An aspartate sits on a strand of this target, a negative charge in an otherwise greasy stretch of tyrosine, cysteine, phenylalanine and valine. The target is a HicB family antitoxin, and the site also takes in a nearby loop and a helix rich in glutamate. The binder is a nanobody. All structures and changes in binding described here are computed, and none has been checked by experiment.

Target sequence: MIKSTNIMIISGHPASVVYESEIKAFRGQFLDVNGYCDFVADSIDGLQKEGAISLTEFIETCVEEGISPFKEEDKLKAFTLRYPAWLEARLNATVAAHAISKNQFIVQLLERELVTR

Starting nanobody: QLQLVESGGGLVQAGGSLRLSCTASGFAFAMGWFRQGPGKEREFVASIRYFPGSTYYADSVKGRFTISRDNAKNTLYLQMNSLKSEDTAVYYCAAAGRGFQFNLSKEKRYSYWGKGTRVTVSS

This is the structural model for those sequences.
Amino acid sequence: MIKSTNIMIISGHPASVVYESEIKAFRGQFLDVNGYCDFVADSIDGLQKEGAISLTEFIETCVEEGISPFKEEDKLKAFTLRYPAWLEARLNATVAAHAISKNQFIVQLLERELVTR
Amino acid sequence: QLQLVESGGGLVQAGGSLRLSCTASGFAFAMGWFRQGPGKEREFVASIRYFPGSTYYADSVKGRFTISRDNAKNTLYLQMNSLKSEDTAVYYCAAAGRGFQFNLSKEKRYSYWGKGTRVTVSS
């Protein structure tokens, strides 16, 4: 199972964290918001505190503006994929080499072909 | 407290250019320019986010003004081209101290303000 080491959960919401050398601090950015909800701190405890404050103020501002604060949950669709047997070994080898599921691999292929090309 | 100092204002002929600068004493999640013309309410001109660097402009200045920032110097710029007499105003630098930014055209998003720099555009 692949884990990301740059994600924190703050007030139940995921935030990415990177070090910003220009300000000599860590920047957190909530991933599931409509808009921008960032925070800065120099410690893990600081990131938790500043992230919670930023998120609370973001939600309050969204209410004032009549805007939904969080992105809609992605609704998943499903279908049965049948494919020639000779692809099975290659598919298994490919997803194992990338440490992802068949589903993740196929979704990535669809996104690459339908969005950018 | 974040302090903001504007510079670069002056007298310029219509059609000319000026570049305004605003030096900040520290980091801000967003910075912007507002202006107040003679007998008018203060209005939004342009803003820029630190992350990811997105810019926003009032319709009246789009294509003529460019906002930018030098992060190493904590300095905000406003390049003003094709100036018109309607651009005559005191220009204020503003900064947001919080990491959420909605509707950066509204003054209430900005907690810190400079004293302003005067721009006069002669015909």

Residues are numbered sequentially along each chain, with no antibody numbering scheme. Every mutation is in the nanobody, and each mutant is compared with the baseline, meaning the best design so far.

Could P52D give the nanobody a tighter hold on the target? Yes, a tighter hold is predicted. Pro52, in the binding loop CDR2, rests against the target's Tyr36. Aspartate hydrogen bonds to that tyrosine instead, which plausibly explains the gain. Elsewhere, the binder's Phe51 picks up target Val40, while its Asn71 loses a hydrogen bond to target Glu22. P52D joins the baseline.

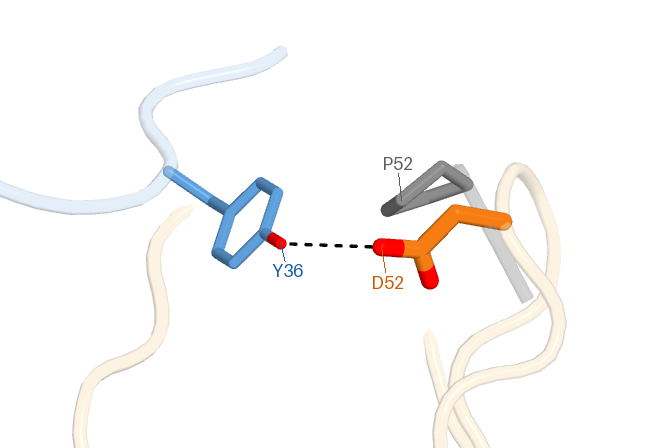
P52D beside target Tyr36, with the old side chain in gray, the new one in orange and the target in blue. These views use one predicted model apiece and draw its polar contacts as dashes; only those that persist from model to model count as bonds in the text.

What happens to binding if we go with F29G? It is predicted to weaken. Phe29, in CDR1, lies across the target's strand at Asp38, Phe39 and Val40, and glycine keeps none of those contacts. The backbone hydrogen bond between binder Gly99 and target Asp38 also disappears, suggesting that the ring helps seat the neighbouring CDR3 loop. Phe29 stays.

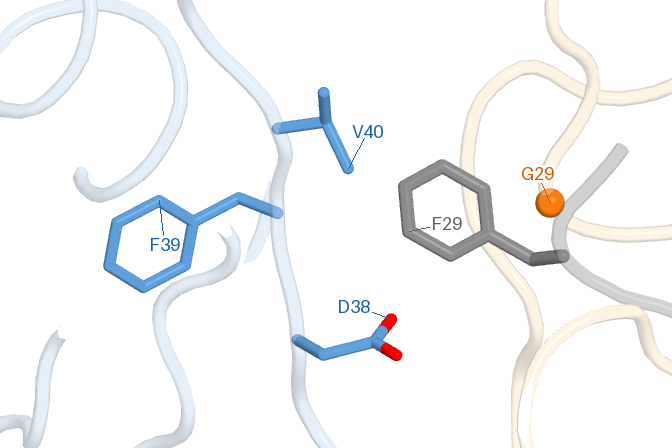
F29G with target Asp38, Phe39 and Val40.

Would you keep the F100Y mutant or drop it? Either way, predicted binding doesn't shift. Phe100, in CDR3, leans on the target's helix at Glu57, Phe58 and Thr61, and tyrosine does the same. The binder's Gln101 gains a hydrogen bond to target Asp38 without evident benefit, so the baseline keeps phenylalanine.

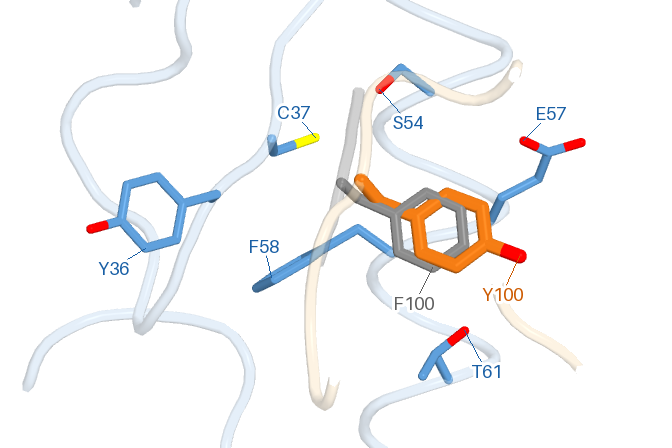
F100Y among target residues including Glu57, Phe58 and Thr61.

Does the F51R mutant bind less well than the baseline? Yes, less well in the model. Phe51, in CDR2, touches the target's Glu20, Arg27 and Val40. Arginine forms a salt bridge with target Asp38, but leaves Glu20 and Val40 and brings its positive charge close to Arg27. Repulsion and altered packing probably outweigh the bridge, and the mutation is dropped.

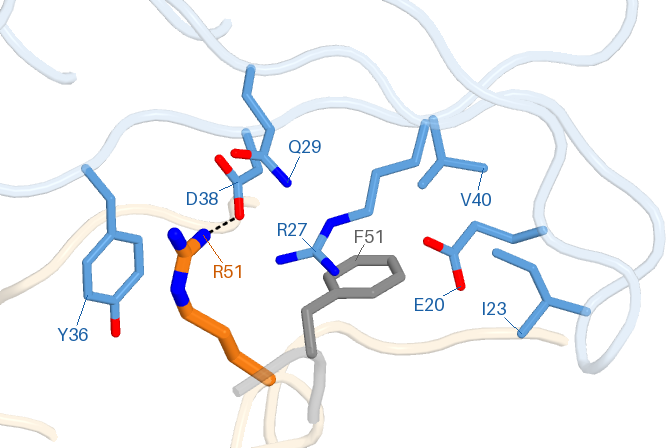
F51R with target Glu20, Arg27, Tyr36, Asp38 and Val40.

Could F51Y tighten the hold? No, the predicted hold is far looser. Tyrosine adds only a hydroxyl, which hydrogen bonds to the target's Arg27, but the ring no longer meets target Glu20 or Val40. The binder's Tyr50 also comes away from target Ile23. Accommodating the hydroxyl may pull this part of CDR2 out of place, so Phe51 remains.

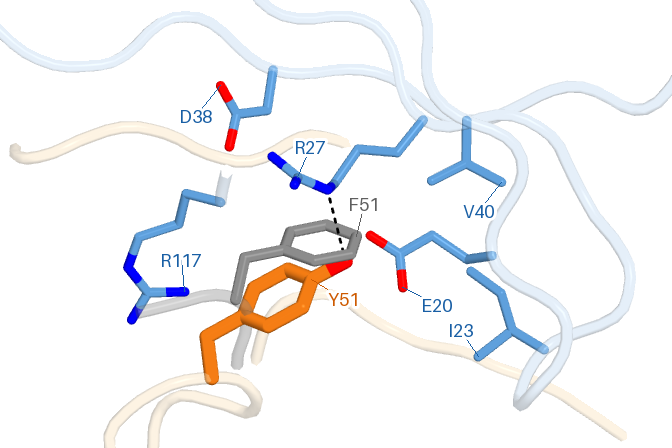
F51Y near target Glu20, Ile23, Arg27 and Val40.

What does F100L do to binding? Nothing really; the prediction is roughly unchanged. Leucine gives up the ring's contacts with target Glu57, Phe58 and Thr61 and only grazes target Tyr36 and Cys37. The binder's Phe102 loses target Phe58 as well. The contacts don't explain why this costs so little, but an aromatic ring seems optional here. The baseline is unchanged.

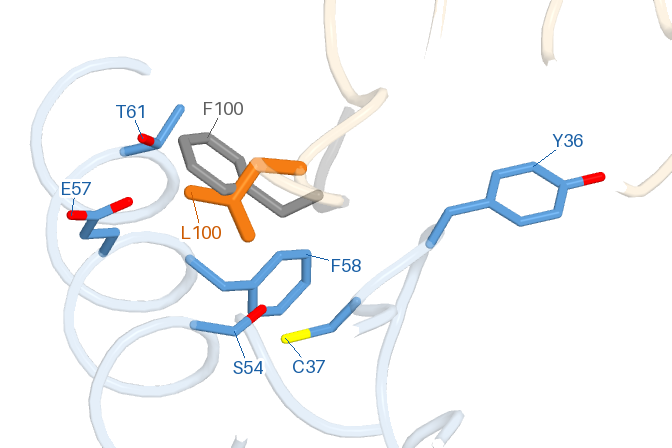
F100L with target Tyr36, Cys37, Glu57, Phe58 and Thr61.

Is R49Y one to keep or to drop? Keep it; predicted binding improves. Arg49, in CDR2, lies against the target's Tyr36, whereas tyrosine hydrogen bonds to target Asp38. Around it, the binder's Phe51 trades target Val40 for Asp38, and its Gln101 settles against Tyr36. A hydroxyl held out on a rigid ring appears to suit the aspartate, even though binder Arg109 loses its salt bridge to target Glu65. The baseline now carries R49Y and P52D.

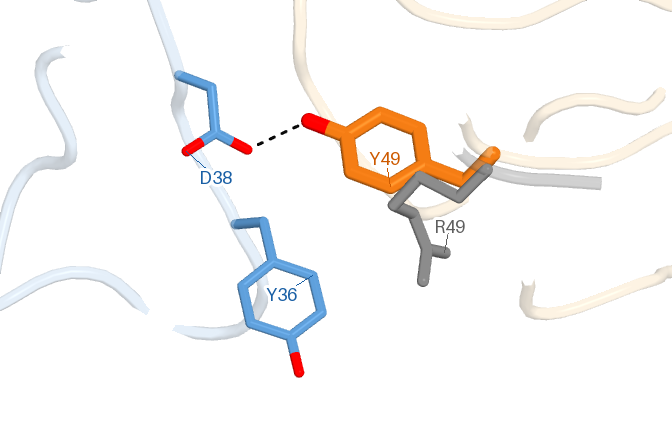
R49Y beside target Tyr36 and Asp38.

Does the F51D mutant bind less well than this baseline? Yes, far less well, by prediction. Phenylalanine now covers the target's Glu20, Arg27 and Asp38. Aspartate swaps that packing for a salt bridge to Arg27 and puts a negative charge beside Asp38, while binder Tyr50 loses target Glu22 and Ile23. With opposite target charges so close together, either charge at this position meets a repelling neighbour. The nonpolar ring seems the better fit and is retained.

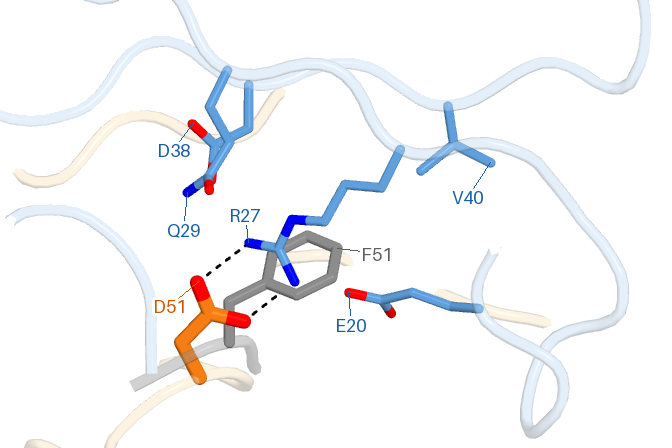
F51D with target Glu20, Arg27 and Asp38.

Could R98Y give a tighter hold? No, the computed hold stays similar. Arg98, in CDR3, forms salt bridges with Glu50 and Glu57 on the target's helix and lies along Ile53 and Glu57. Tyrosine keeps only the packing against Glu57. The bridges may be worth little on balance, or the ring may compensate for them. Arg98 stays.

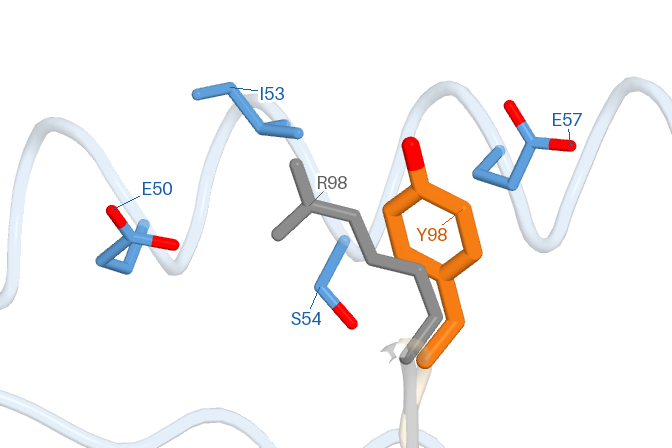
R98Y facing target Glu50, Ile53, Ser54 and Glu57.

What happens if we go with F100K? Modelled binding gets weaker. Where phenylalanine meets the target's Glu57, Phe58 and Thr61, lysine just brushes Glu57. Binder Arg98 also loses Glu57, and binder Gly99 loses its backbone bond to target Asp38. Since leucine sheds the same helix contacts harmlessly, the likelier problem is a charge that unsettles the loop. The mutation is set aside.

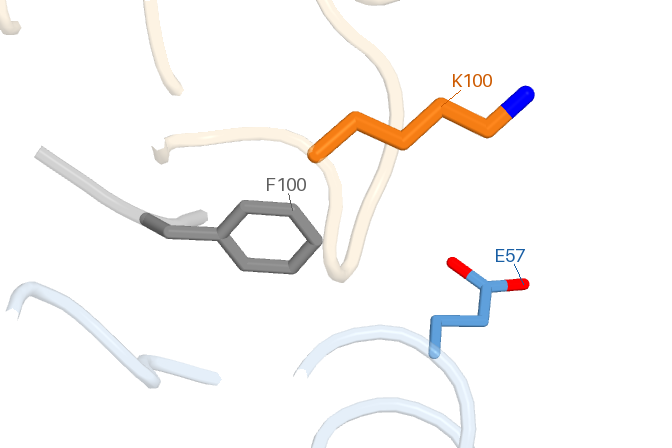
F100K near target Glu57, with the old binder laid onto the new pose.

Would you keep K106N or drop it? Either would do, as predicted binding doesn't move. Lys106, further along CDR3, makes a salt bridge with the target's Glu65, and asparagine finds no lasting partner. The bridge from binder Lys108 to target Glu64 goes too. Such pairs often contribute little when water competes for the charges, which may be the case here. The baseline keeps lysine.

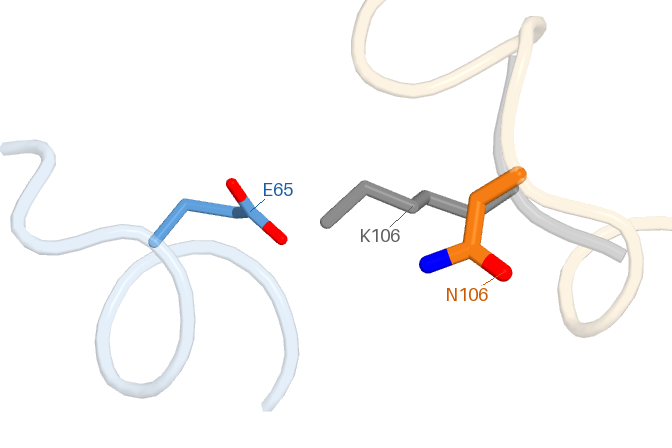
K106N with target Glu65.

Does the K108H mutant bind less well than the baseline? No, it is expected to bind about as well. Lys108 pairs with the target's Glu64, while histidine makes no consistent contact. This again suggests that charge pairs at this end of the helix are dispensable. The mutation is not carried forward.

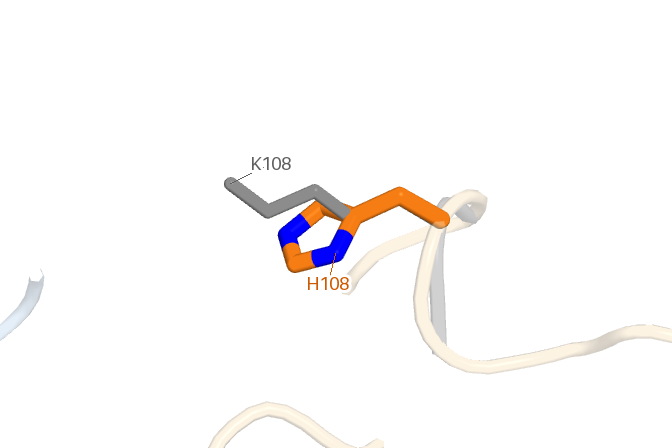
K108H with the old binder laid onto the new pose and no target residue close enough to draw.

Could Y50Q strengthen the grip? No, the model gives a looser one. Tyr50, in CDR2, does two jobs on a target loop, hydrogen bonding to Glu22 and resting against Ile23. Glutamine can donate hydrogen bonds too, but holds neither residue, and binder Phe51 loses target Glu20. The ring's reach and flat surface probably both matter, so Tyr50 is kept.

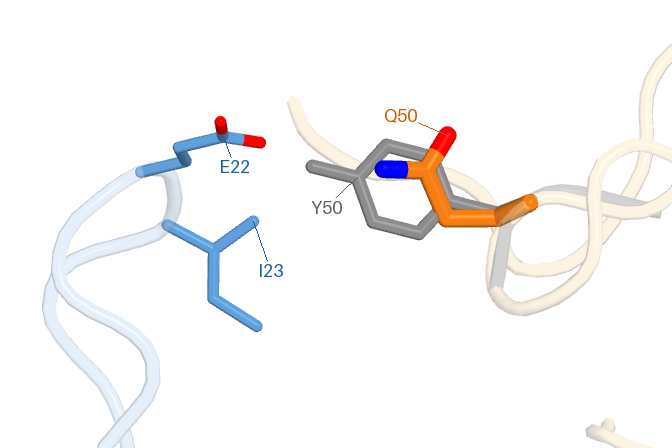
Y50Q beside target Glu22 and Ile23.

What becomes of binding with Y49A? It gets much weaker in the prediction. Alanine has neither the length nor the hydroxyl to make Tyr49's hydrogen bond to the target's Asp38. The binder's Phe51 loses Asp38 as well, hinting that the two rings work together around the aspartate. Tyr49 stays.

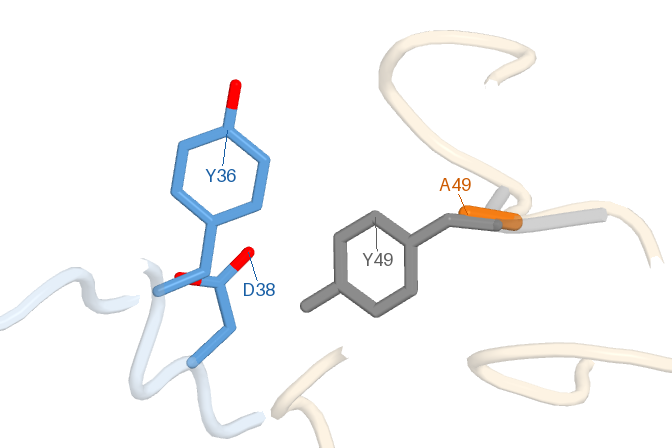
Y49A with target Tyr36 and Asp38.

Should R98G be kept or dropped? Drop it; predicted binding suffers. Glycine loses arginine's salt bridges to target Glu50 and Glu57 and its packing along the helix, leaving only a faint touch on Glu57. Tyrosine does without those bridges at no clear cost, so the loss more likely reflects missing bulk or a floppier backbone than missing charge.

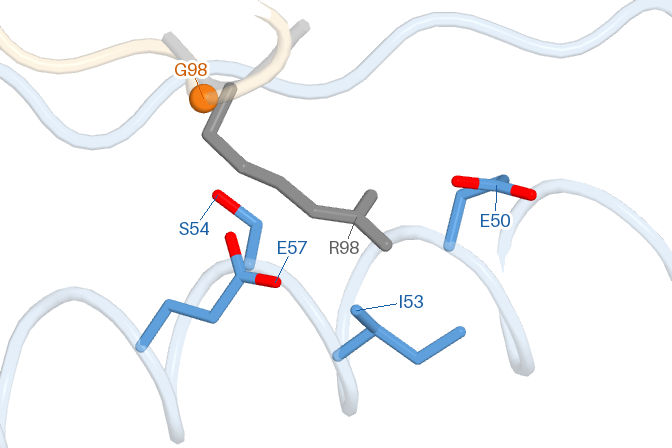
R98G facing target Glu50, Ile53, Ser54 and Glu57.

Does the F102I mutant bind less well than the baseline? No, it is predicted to bind better. Phe102, in CDR3, sits on a largely nonpolar target patch formed by Phe58, Thr61, Cys62 and Ile67. Isoleucine keeps all but Cys62, so the contacts alone don't explain the gain. A smaller, branched side chain may simply fit more comfortably. F102I enters the baseline.

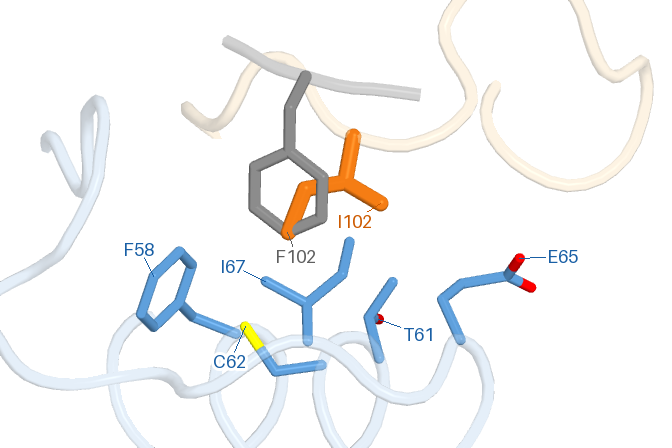
F102I with target Phe58, Thr61, Cys62, Glu65 and Ile67.

Could G99R give the nanobody a firmer hold? No, the computed hold is much looser. Gly99 bonds backbone to backbone with the target's Asp38. Arginine instead reaches to the target's helix, forming salt bridges with Glu50 and Glu57 and touching Ile53 and Ser54. The pose shifts, and binder Phe51 and Asp52 lose their packing on target Asp38 and Tyr36, respectively. Glycine's small size probably lets the loop sit close against the strand, and it is retained.

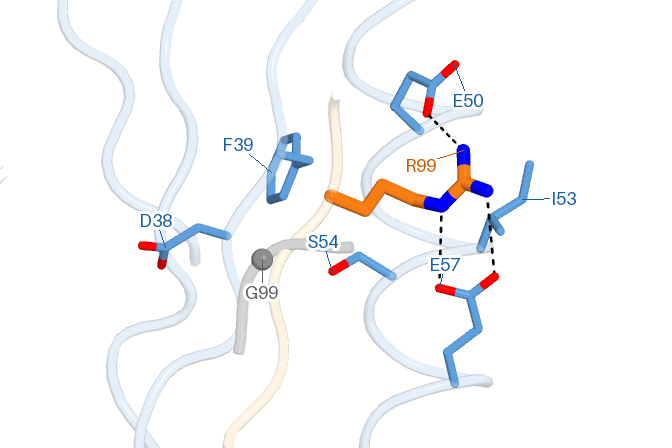
G99R with target Asp38, Phe39, Glu50, Ile53, Ser54 and Glu57.

What happens to binding if we go with Y49N? It is predicted to fall sharply. In the current baseline, Tyr49 both leans on the target's Tyr36 and hydrogen bonds to its Asp38. Asparagine does neither, and binder Phe51 again loses Asp38. As with alanine, the side chain seems too short, and being polar doesn't rescue it. The baseline stands.

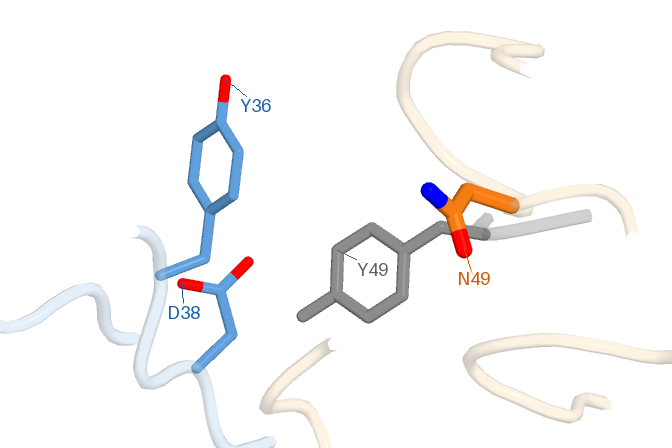
Y49N beside target Tyr36 and Asp38.

Would you keep the F29L mutant or drop it? Drop it; modelled binding suffers badly. Phe29 spans the target's Asp38, Phe39 and Val40, but leucine reaches only Val40. Taken with the glycine mutant, this suggests that the strand needs the broad ring and that a greasy side chain alone is not enough. The contacts don't explain why the penalty is so steep for such a mild substitution.

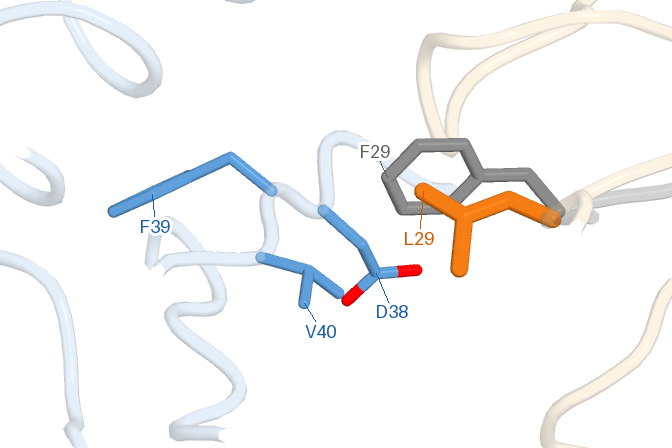
F29L with target Asp38, Phe39 and Val40.

The best design of the series carries R49Y, P52D and F102I. It is predicted to bind far better than the starting nanobody, and its interface is modelled with confidence.

Final nanobody: QLQLVESGGGLVQAGGSLRLSCTASGFAFAMGWFRQGPGKEREFVASIYYFDGSTYYADSVKGRFTISRDNAKNTLYLQMNSLKSEDTAVYYCAAAGRGFQINLSKEKRYSYWGKGTRVTVSS

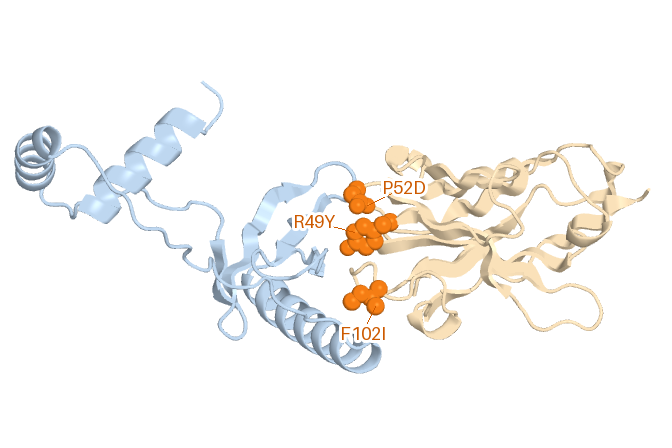
The final complex, with the target in pale blue, the binder in pale orange and the side chains changed by R49Y, P52D and F102I as orange spheres.

What does this target want from a binder? Above all, the predictions favor a close fit around its Asp38. On the binder, that means Phe29 lying across the strand, Tyr49 reaching in with a hydrogen bond, Gly99 pairing through its backbone, and Phe51 offering a nonpolar ring between the target's opposite charges. Beside them, the favored residues are a tyrosine at 50 for target Glu22 and Ile23, and an aspartate at 52 for target Tyr36.

Along the target's helix, the predictions allow more freedom. They favor a large side chain at binder position 98, charged or not, an uncharged aromatic or leucine at 100, and isoleucine over phenylalanine at 102. Either lysine at 106 or 108 appears replaceable. The changes they disfavor are smaller side chains at 29, 49 or 50, a charge or hydroxyl at 51, glycine at 98, arginine at 99 and lysine at 100. Even on this acidic surface, a new salt bridge is not predicted to repay a disturbed fit at the strand.